# Mutating a nanobody against a Caulobacter glyoxylase I family protein

Target, a glyoxylase I family protein from Caulobacter (possibly one domain of it): MPASSSPLASVLGPSHIALEVADLERSLQFYTSVLGLEIFYDERQTATPPSIKGVVAGFAIELAQIQPPPAANGPTQVKPPAGAPCVAFTVEDAIGAHGRLRAAGVSVESAVKEVQGVKFFYVYDPDGYPMELIEFPPGARALADLRRYFDATPSV
Starting binder, a nanobody of 125 residues: QVQLVESGGGSVQAGGSLRLSCAASGYTDSLYSMGWFRQAPGKEREGVAALNVKLDIAYYADSVKGRFTVSLDNAKNTVYLQMNSLKPEDTALYYCAATDEPGWPNLDESDYNYWGQGTQVTVSA

Folding the sequences together gives this model.
């Protein structure tokens, strides 16, 4: 018998993130304008709940209308609790993106943070879902590319 | 400080139109969104329309979509609410509101920290 066993779920890879949103049309405005979402499957008229699937730079996102819909005079934002999961997107120029987003009145952290050449900040969508915009040093495009620094660093 | 003054309210028959104005003064460069709320007698105040004044992007309550339009005149620091195809259910005191916090337009009144005194709209059958 092998000393190791396969994971119980046998994951093949990442698929997508799914967000329930208070107003699907408003969220589509945000994701298309701010992050460049391109819809590839539009189920606004055919699914329950109404939904769409799209990509941001090849990463799949599903947006679905919350159920039941908000009351007419109720809150118009989901406002996820502190500690909600955060998706991150790699950007070429975190400082430039931060400046353009802030000038446009998009909800962003007040400053770009920098740790060991990695620059990042949070942006918040119309419901308050956090997303990290992150720029890596040259030669890295994603968090996993930094593994070589961790493996090469002496442990104390 | 920001001050907001509404005008343009009045009485109109159902099917008619009105244009509300909200003149902003003071430190208006700090504003990111402006919006309209309304309160009918005996009811809670509700959101009508909001505008991100930097992107010129609007958000509308479902009850007014297609009938109302919010717009900005930067030269006058004034936001307008064009109300067409008015119904008796639109009868209310209309408030202008604004915020100096960034964000996508929304109709959650707790996000707005500057408020006008209101202008009355009355729509008769």
């Amino acid at each position: 018998m092998p000393a190791s066993s396969s994971p119980l779920a046998s994951v093949l890879g990442p698929s997508h993130i799914a967000l329930e949103v208070a107003d699907l049309e408003r969220s589509l405005q945000f994701y298309t304008s701010v992050l460049g979402l391109e819809i590839f499957y539009d189920e606004r008229q055919t699914a329950t709940p109404p939904s769409i699937k799209g990509v941001v730079a090849g990463f799949a996102i599903e947006l679905a209308q919350i159920q039941p819909p908000p009351a007419a005079n109720g809150p118009t934002q989901v406002k996820p609790p502190a500690g909600a999961p955060c998706v991150a997107f790699t950007v070429e120029d975190a400082i430039g993106a931060h400046g353009r987003l802030r000038a446009a009145g998009v909800s962003v952290e007040s400053a770009v943070k920098e740790v060991q050449g990695v620059k990042f900040f949070y942006v918040y969508d119309p419901d308050g879902y956090p997303m990290e915009l992150i720029e890596f040093p040259p030669g890295a495009r994603a968090l996993a590319d930094l593994r070589r620094y961790f493996d090469a660093t002496p442990s104390v | 400080q920001v001050q907001l003054v509404e005008s343009g309210g009045g009485s109109v028959q159902a099917g008619g139109s009105l244009r509300l104005s909200c003149a902003a003064s003071g430190y208006t460069d700090s504003l990111y969104s402006m919006g309209w709320f309304r309160q009918a007698p005996g009811k809670e105040r509700e959101g009508v329309a909001a505008l991100n004044v930097k992107l010129d992007i609007a958000y509308y309550a479902d009850s007014v979509k297609g009938r109302f339009t919010v717009s900005l005149d930067n030269a006058k620091n004034t936001v307008y609410l064009q109300m067409n195809s008015l119904k008796p259910e639109d009868t209310a005191l209309y408030y202008c509101a604004a915020t100096d916090e960034p964000g996508w337009p929304n109709l959650d009144e707790s996000d707005y920290n500057y408020w006008g005194q209101g202008t009355q709209v009355t729509v008769s059958a």

Residues are numbered sequentially along each chain, so the nanobody numbers do not follow an antibody scheme. Every structure and outcome below was computed by a model; none was measured in the lab.

The site on the target combines helical residues, among them Arg26, Gln29, Phe30, Val34 and Ala104, with loop residues such as Asp23, Asn73, Thr76, Gly105, Val106 and Pro126. It is partly greasy, partly polar, and carries charges of both signs.

In the starting model, the binder's CDR3 did much of the work. Its Trp104 sat against the target's Arg26, Gln29, Phe30, Val34, Val106 and Pro126, while Asn106, Asp108 and Asp111 reached polar residues around Thr76, Gln77 and Lys79. From CDR2, Asn52, Lys54 and Leu55 met Ala104, and Tyr59 lay near Asp23. CDR1 contributed Tyr32, against Gly105. This design was the first template, and each mutant was compared with the best design so far.

1. The first mutant carried N106S, in CDR3, and was less likely to bind than the template, by the model. Asn106 had hydrogen-bonded to the target's Gln77 and rested against it. Serine is also polar but shorter, so it probably reached Gln77 less well. The mutant's placement was too uncertain to read new contacts from it. The template stayed unchanged.

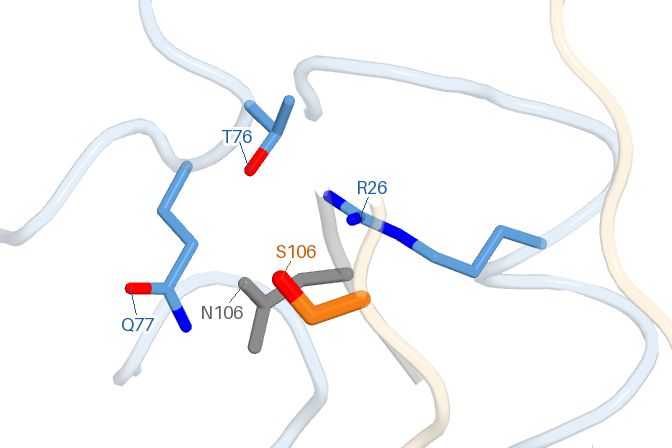
Close-up of N106S, with the old side chain in gray, the new one in orange, and target residues Arg26, Thr76 and Gln77 in blue. In every panel, a dashed line is a polar contact in that particular model; the text goes by what most predictions agree on, which may be fewer bonds.

2. D108E, also in CDR3, is computed to be unfavorable. In the template, Asp108 touched the target's Pro75, Thr76 and Gln77, with hydrogen bonds to Thr76 and Gln77. Glutamate keeps the negative charge but is longer, and the extra length may not have suited this closely contacted spot. No reliable pose came out for the mutant, so that remains a guess. The template was kept.

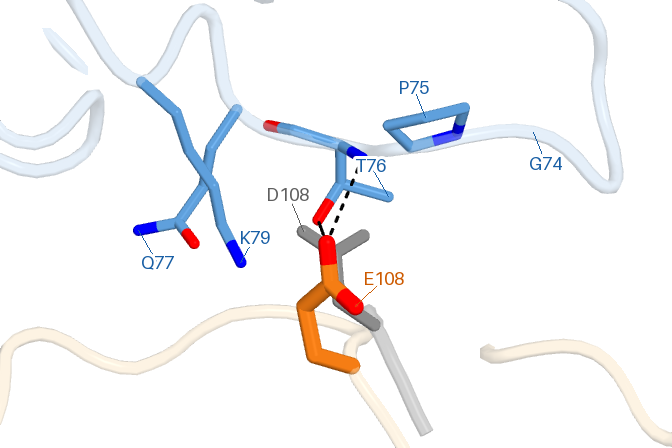
Close-up of D108E, with target residues Gly74, Pro75, Thr76, Gln77 and Lys79.

3. D108L put a greasy side chain at the same position, and the model rated the mutant far less likely to bind. Leucine cannot form the hydrogen bonds that Asp108 made to Thr76 and Gln77, which is a plausible reason for the large drop. Its own contacts could not be modelled with confidence. The template did not change.

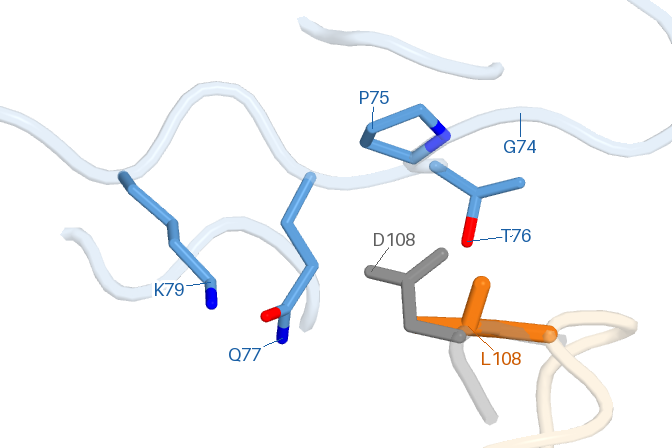
Close-up of D108L, with target residues Gly74, Pro75, Thr76, Gln77 and Lys79.

4. With D108M, the mutant was again computed to be strongly unfavorable. Methionine is longer and more flexible than leucine, yet it too lacks the charge and the hydrogen-bonding ability of aspartate. Losing that polar character beside Thr76 and Gln77 likely hurt, although the model did not settle on a trustworthy pose. The original Asp108 remained in the template.

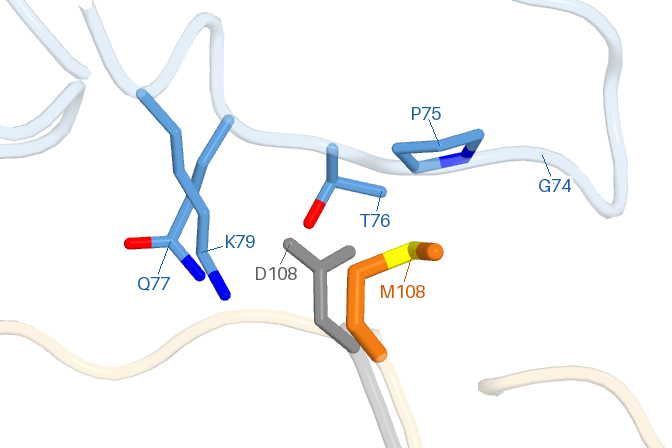
Close-up of D108M, laid onto the earlier design's pose, with target residues Gly74, Pro75, Thr76, Gln77 and Lys79.

5. L107S changed the neighboring CDR3 residue, and by the model this mutant was much less likely to bind. The only listed contact of Leu107 was a hydrogen bond from its backbone to the target's Thr76, which a side-chain swap does not directly remove. The contacts therefore do not explain the size of the loss, and the mutant's pose was too unsure to help. The template stood.

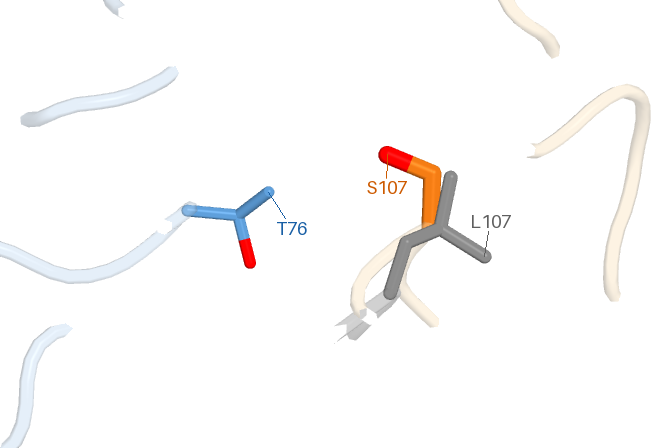
Close-up of L107S, with target residue Thr76.

6. N106L returned to the position facing Gln77, and the prediction was a large loss. Leucine is similar in size to asparagine but cannot hydrogen-bond through its side chain, so the polar link to Gln77 was probably given up. Serine, which stays polar, had cost less here. As before, the new contacts were not modelled clearly. Asn106 was retained.

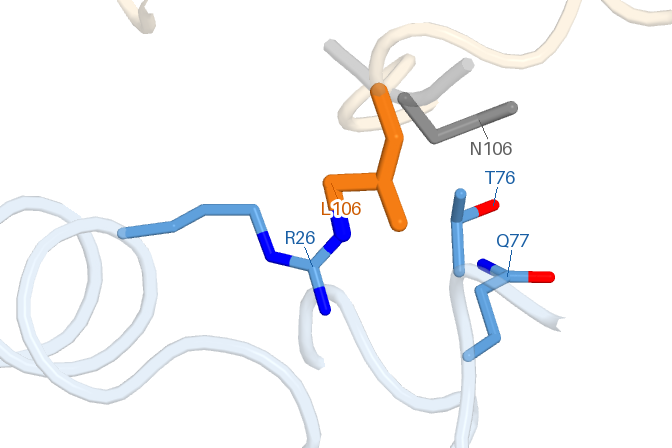
Close-up of N106L, with target residues Arg26, Thr76 and Gln77.

7. L107T came out about level with the template, with no real change in predicted binding. The backbone hydrogen bond from position 107 to Thr76 was still there. Elsewhere, the salt bridge between the binder's Lys65 and the target's Asp23 disappeared from the model. Threonine is polar like serine, so polarity alone cannot account for the poor serine result. Without a gain, the mutation was not carried forward.

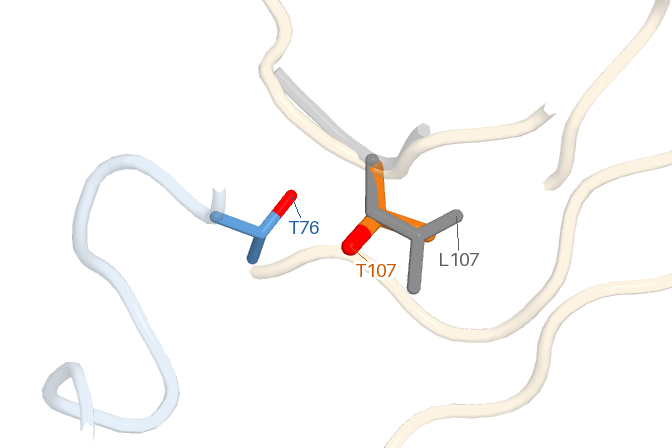
Close-up of L107T, with target residue Thr76.

8. D108F placed an aromatic ring where Asp108 had been, and it is computed to be highly unfavorable. Phenylalanine is much bulkier than aspartate and has no way to replace its hydrogen bonds to Thr76 and Gln77. Either difference could explain the result, and the lack of a dependable pose leaves the two unseparated. The template kept its aspartate.

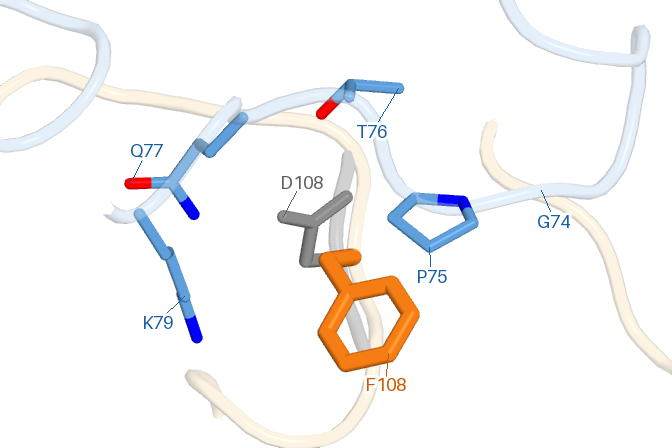
Close-up of D108F, laid onto the earlier design's pose, with target residues Gly74, Pro75, Thr76, Gln77 and Lys79.

9. D111N, further along CDR3, made the mutant less likely to bind, by the model. Asp111 had formed a salt bridge with the target's Lys79 and a hydrogen bond to Gln77; Asn111 held no steady contact. Asparagine is close in size but uncharged, so the lost attraction to Lys79 is the likeliest cause. Contacts also shifted elsewhere: Glu44 gained a hydrogen bond to Asn73, while Lys65 lost its salt bridge with Asp23. The template was unchanged.

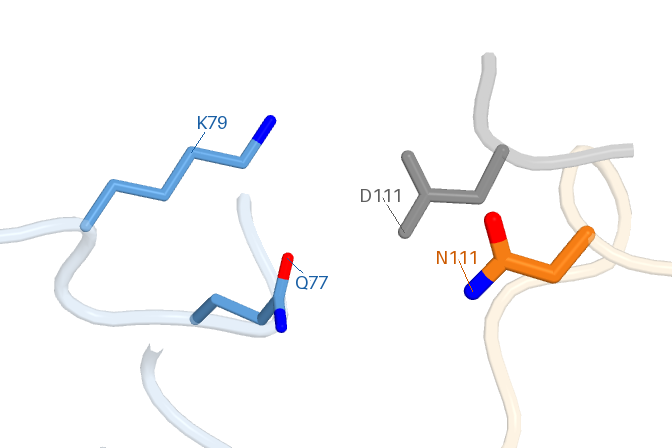
Close-up of D111N, with target residues Gln77 and Lys79.

10. Y59K, in CDR2, is computed to be far worse than the template. Tyr59 had hydrogen-bonded to the target's Asp23 and lain against Asp23, Arg26 and Thr76. Lysine might have been expected to like Asp23, but it also brings a positive charge close to Arg26, which may have worked against it. No firm pose was available to check this. Tyr59 stayed.

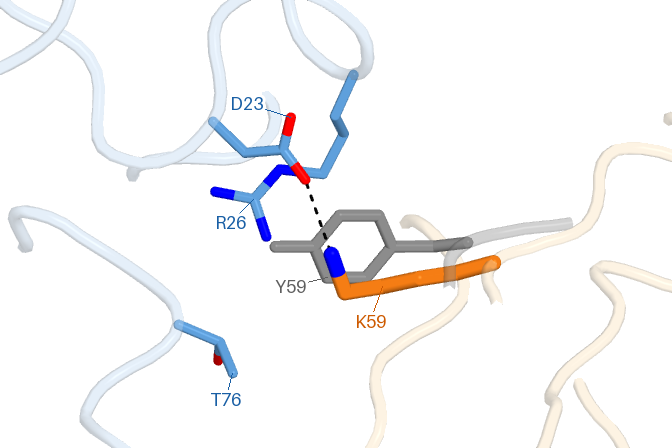
Close-up of Y59K, with target residues Asp23, Arg26 and Thr76.

11. D108Y tried a ring with a hydroxyl group at position 108, and the mutant was predicted to be much less likely to bind. Tyrosine can hydrogen-bond, unlike phenylalanine, yet it fared no better in broad terms. Its bulk is therefore a reasonable suspect, though its contacts could not be confidently placed. The aspartate was kept once more.

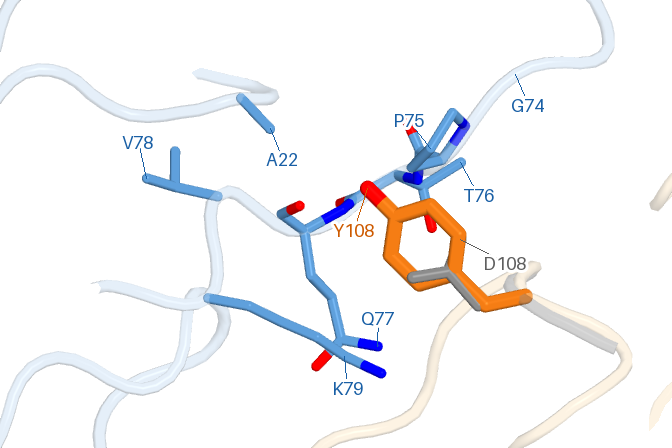
Close-up of D108Y, laid onto the earlier design's pose, with target residues Ala22, Gly74, Pro75, Thr76, Gln77, Val78 and Lys79.

12. I57L, a subtle change in CDR2, is computed to be unfavorable. Ile57 only grazed the target's Gln29. Leucine has the same number of atoms and the same greasy character, so the difference probably lies in the side chain's shape. The mutant's pose was not clear enough to show how. The template went on with Ile57.

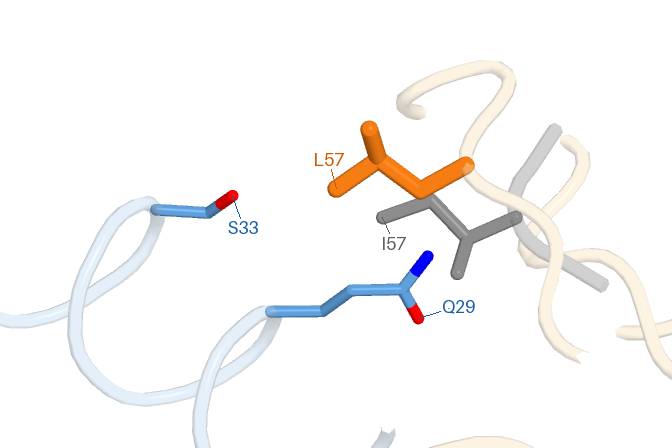
Close-up of I57L, with target residues Gln29 and Ser33.

13. N52I, also in CDR2, gave a mutant that was less likely to bind, by the model. The side chain of Asn52 had hydrogen-bonded to the backbone of the target's Ala104. Isoleucine cannot make such a bond, and that loss is the simplest explanation. What isoleucine touched instead was left unresolved. Asn52 remained in the template.

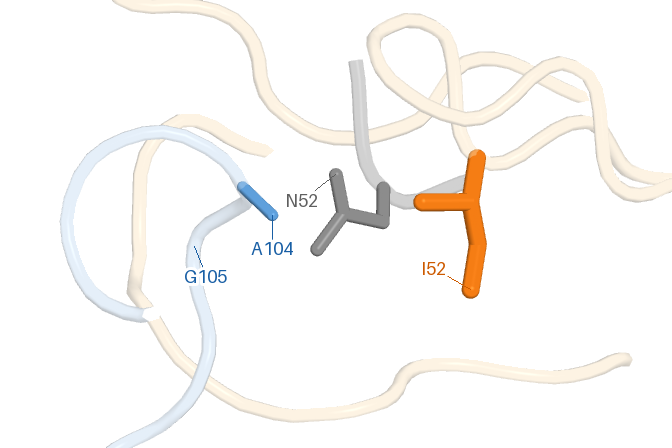
Close-up of N52I, with target residues Ala104 and Gly105.

14. Y32L, in CDR1, made the mutant more likely to bind, by the model, and it became the new template. Leu32 still rested on the target's Gly105, as Tyr32 had. The backbone of Ala58 gained a hydrogen bond to Gln29, but Glu46, Lys65 and Pro102 each lost a listed contact. With more lost than gained, the contact list does not really explain the improvement.

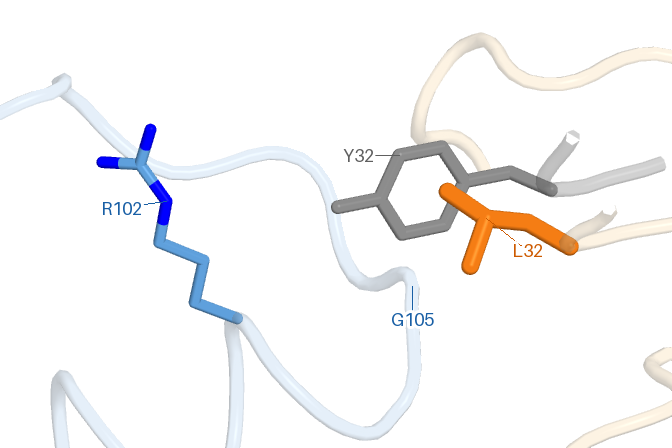
Close-up of Y32L, with target residues Arg102 and Gly105.

15. A58L was tested on the template now carrying Leu32, and it is computed to be unfavorable. The backbone of Ala58 had hydrogen-bonded to the target's Gln29; with leucine, only a slight touch on Gln29 remained. The larger side chain may have pushed the backbone out of reach. The Leu32 template was kept, with Ala58 intact.

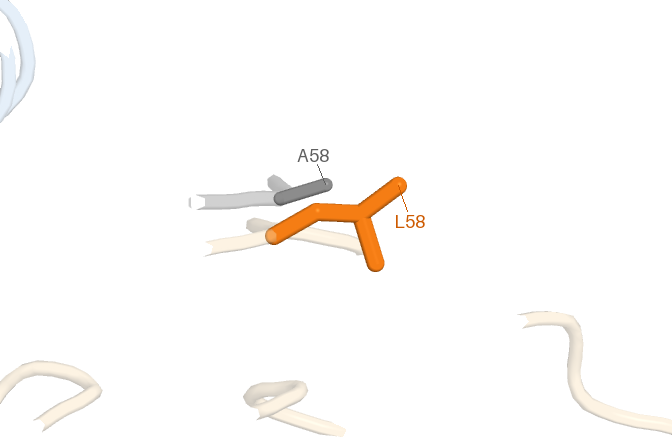
Close-up of A58L, with no target residue near enough to be drawn.

16. L107Y is computed to be favorable, and the mutant replaced the template. Leu107 had made only slight contact with Thr76 in the Leu32 design, and Tyr107 lightly touched both Thr76 and Asp23. Hydrogen bonds from Ala58 to Gln29 and from Tyr59 to Asp23 were lost. However, the binder's Asp62 no longer sat close to the like-charged Asp23, and easing that repulsion may have helped.

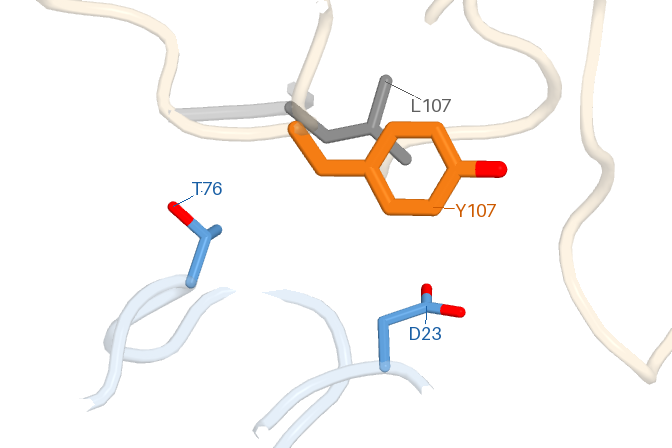
Close-up of L107Y, with target residues Asp23 and Thr76.

17. Y59W, made on the template with Leu32 and Tyr107, was far less likely to bind, by the model. Tyr59 now lay against the target's Asp23, Glu25 and Arg26; Trp59 met Arg26 and Gln29 instead. Tryptophan is aromatic too, so a ring alone was evidently not enough, and its larger size may have forced the shift away from the two acidic residues. The template kept Tyr59.

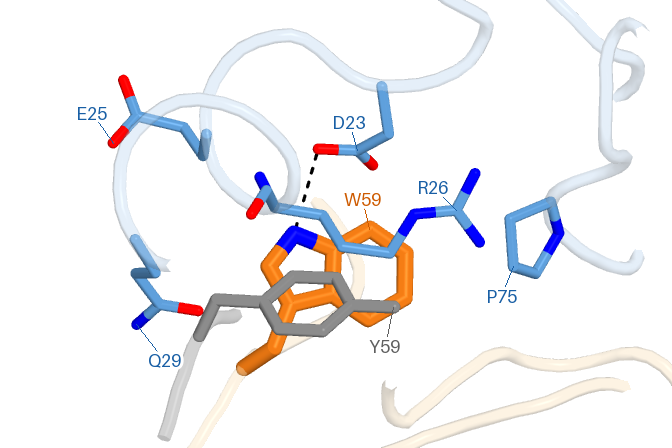
Close-up of Y59W, with target residues Asp23, Glu25, Arg26, Gln29 and Pro75.

18. I57V is computed to be favorable, and it was carried forward. Val57 kept the contact with the target's Gln29 that Ile57 had made. Lys65 now also lay against Glu25, and Trp104 added Ser33 to its neighbors. Valine is slightly smaller than isoleucine, which may have let the surrounding surfaces settle closer together.

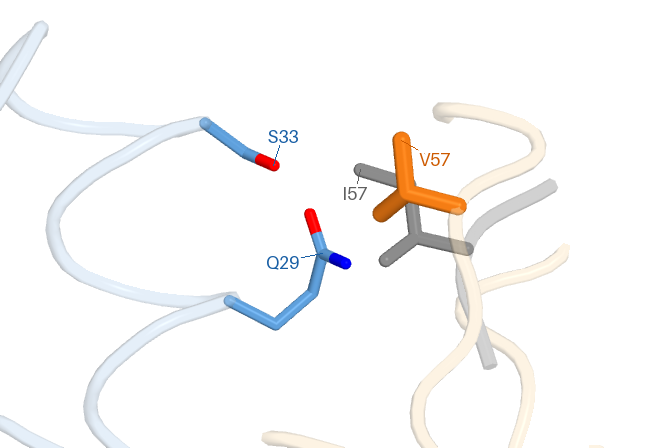
Close-up of I57V, with target residues Gln29 and Ser33.

This last mutant was the best design overall. It combines Y32L, L107Y and I57V, and is predicted to be far more likely to bind than the starting nanobody.

Final design: QVQLVESGGGSVQAGGSLRLSCAASGYTDSLLSMGWFRQAPGKEREGVAALNVKLDVAYYADSVKGRFTVSLDNAKNTVYLQMNSLKPEDTALYYCAATDEPGWPNYDESDYNYWGQGTQVTVSA

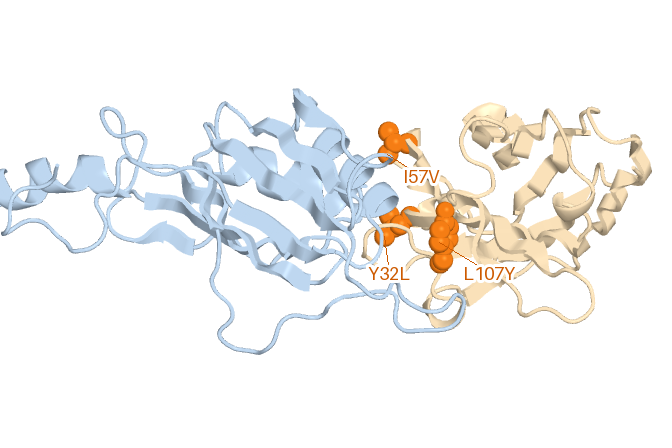
The whole final complex, with the target in pale blue, the binder in pale orange, and the side chains that differ from the start as orange spheres.

What does this target want from a binder? The predictions favor a broad aromatic anchor at Trp104, which in the final model meets Arg26, Gln29, Phe30, Ser33, Val34, Val106 and Pro126. That position was never mutated, so its importance is inferred from contacts alone.

Around it, small details matter. Position 32 favored leucine over tyrosine against Gly105. Position 57 favored compact valine; leucine did poorly there, though in an earlier template. Position 58 favored small alanine over leucine. Position 59 favored tyrosine, since both lysine and tryptophan were predicted to cost a great deal. At position 52, a side chain that can hydrogen-bond to the backbone of Ala104 looks worth keeping.

Near Thr76, Gln77 and Lys79, the predictions favor polar side chains of the right size. Asp108 outdid a longer acid, two flexible greasy residues and two rings. Asn106 outdid serine and leucine, and Asp111 outdid its uncharged relative. These tests were all run on the starting design, and in the final model only Asp108 still has a listed contact, with Thr76, so the lessons may carry over imperfectly. Position 107 is harder to read: tyrosine was favored, threonine was neutral and serine was poor, with no single property explaining all three.

Charge deserves care too. The final model pairs Lys65 with Glu25, but leaves Asp62 near that same glutamate and Lys65 near Arg44. The predictions favor avoiding greasy or bulky replacements at the polar CDR3 positions, oversized side chains in CDR2, and new positive charge beside Arg26.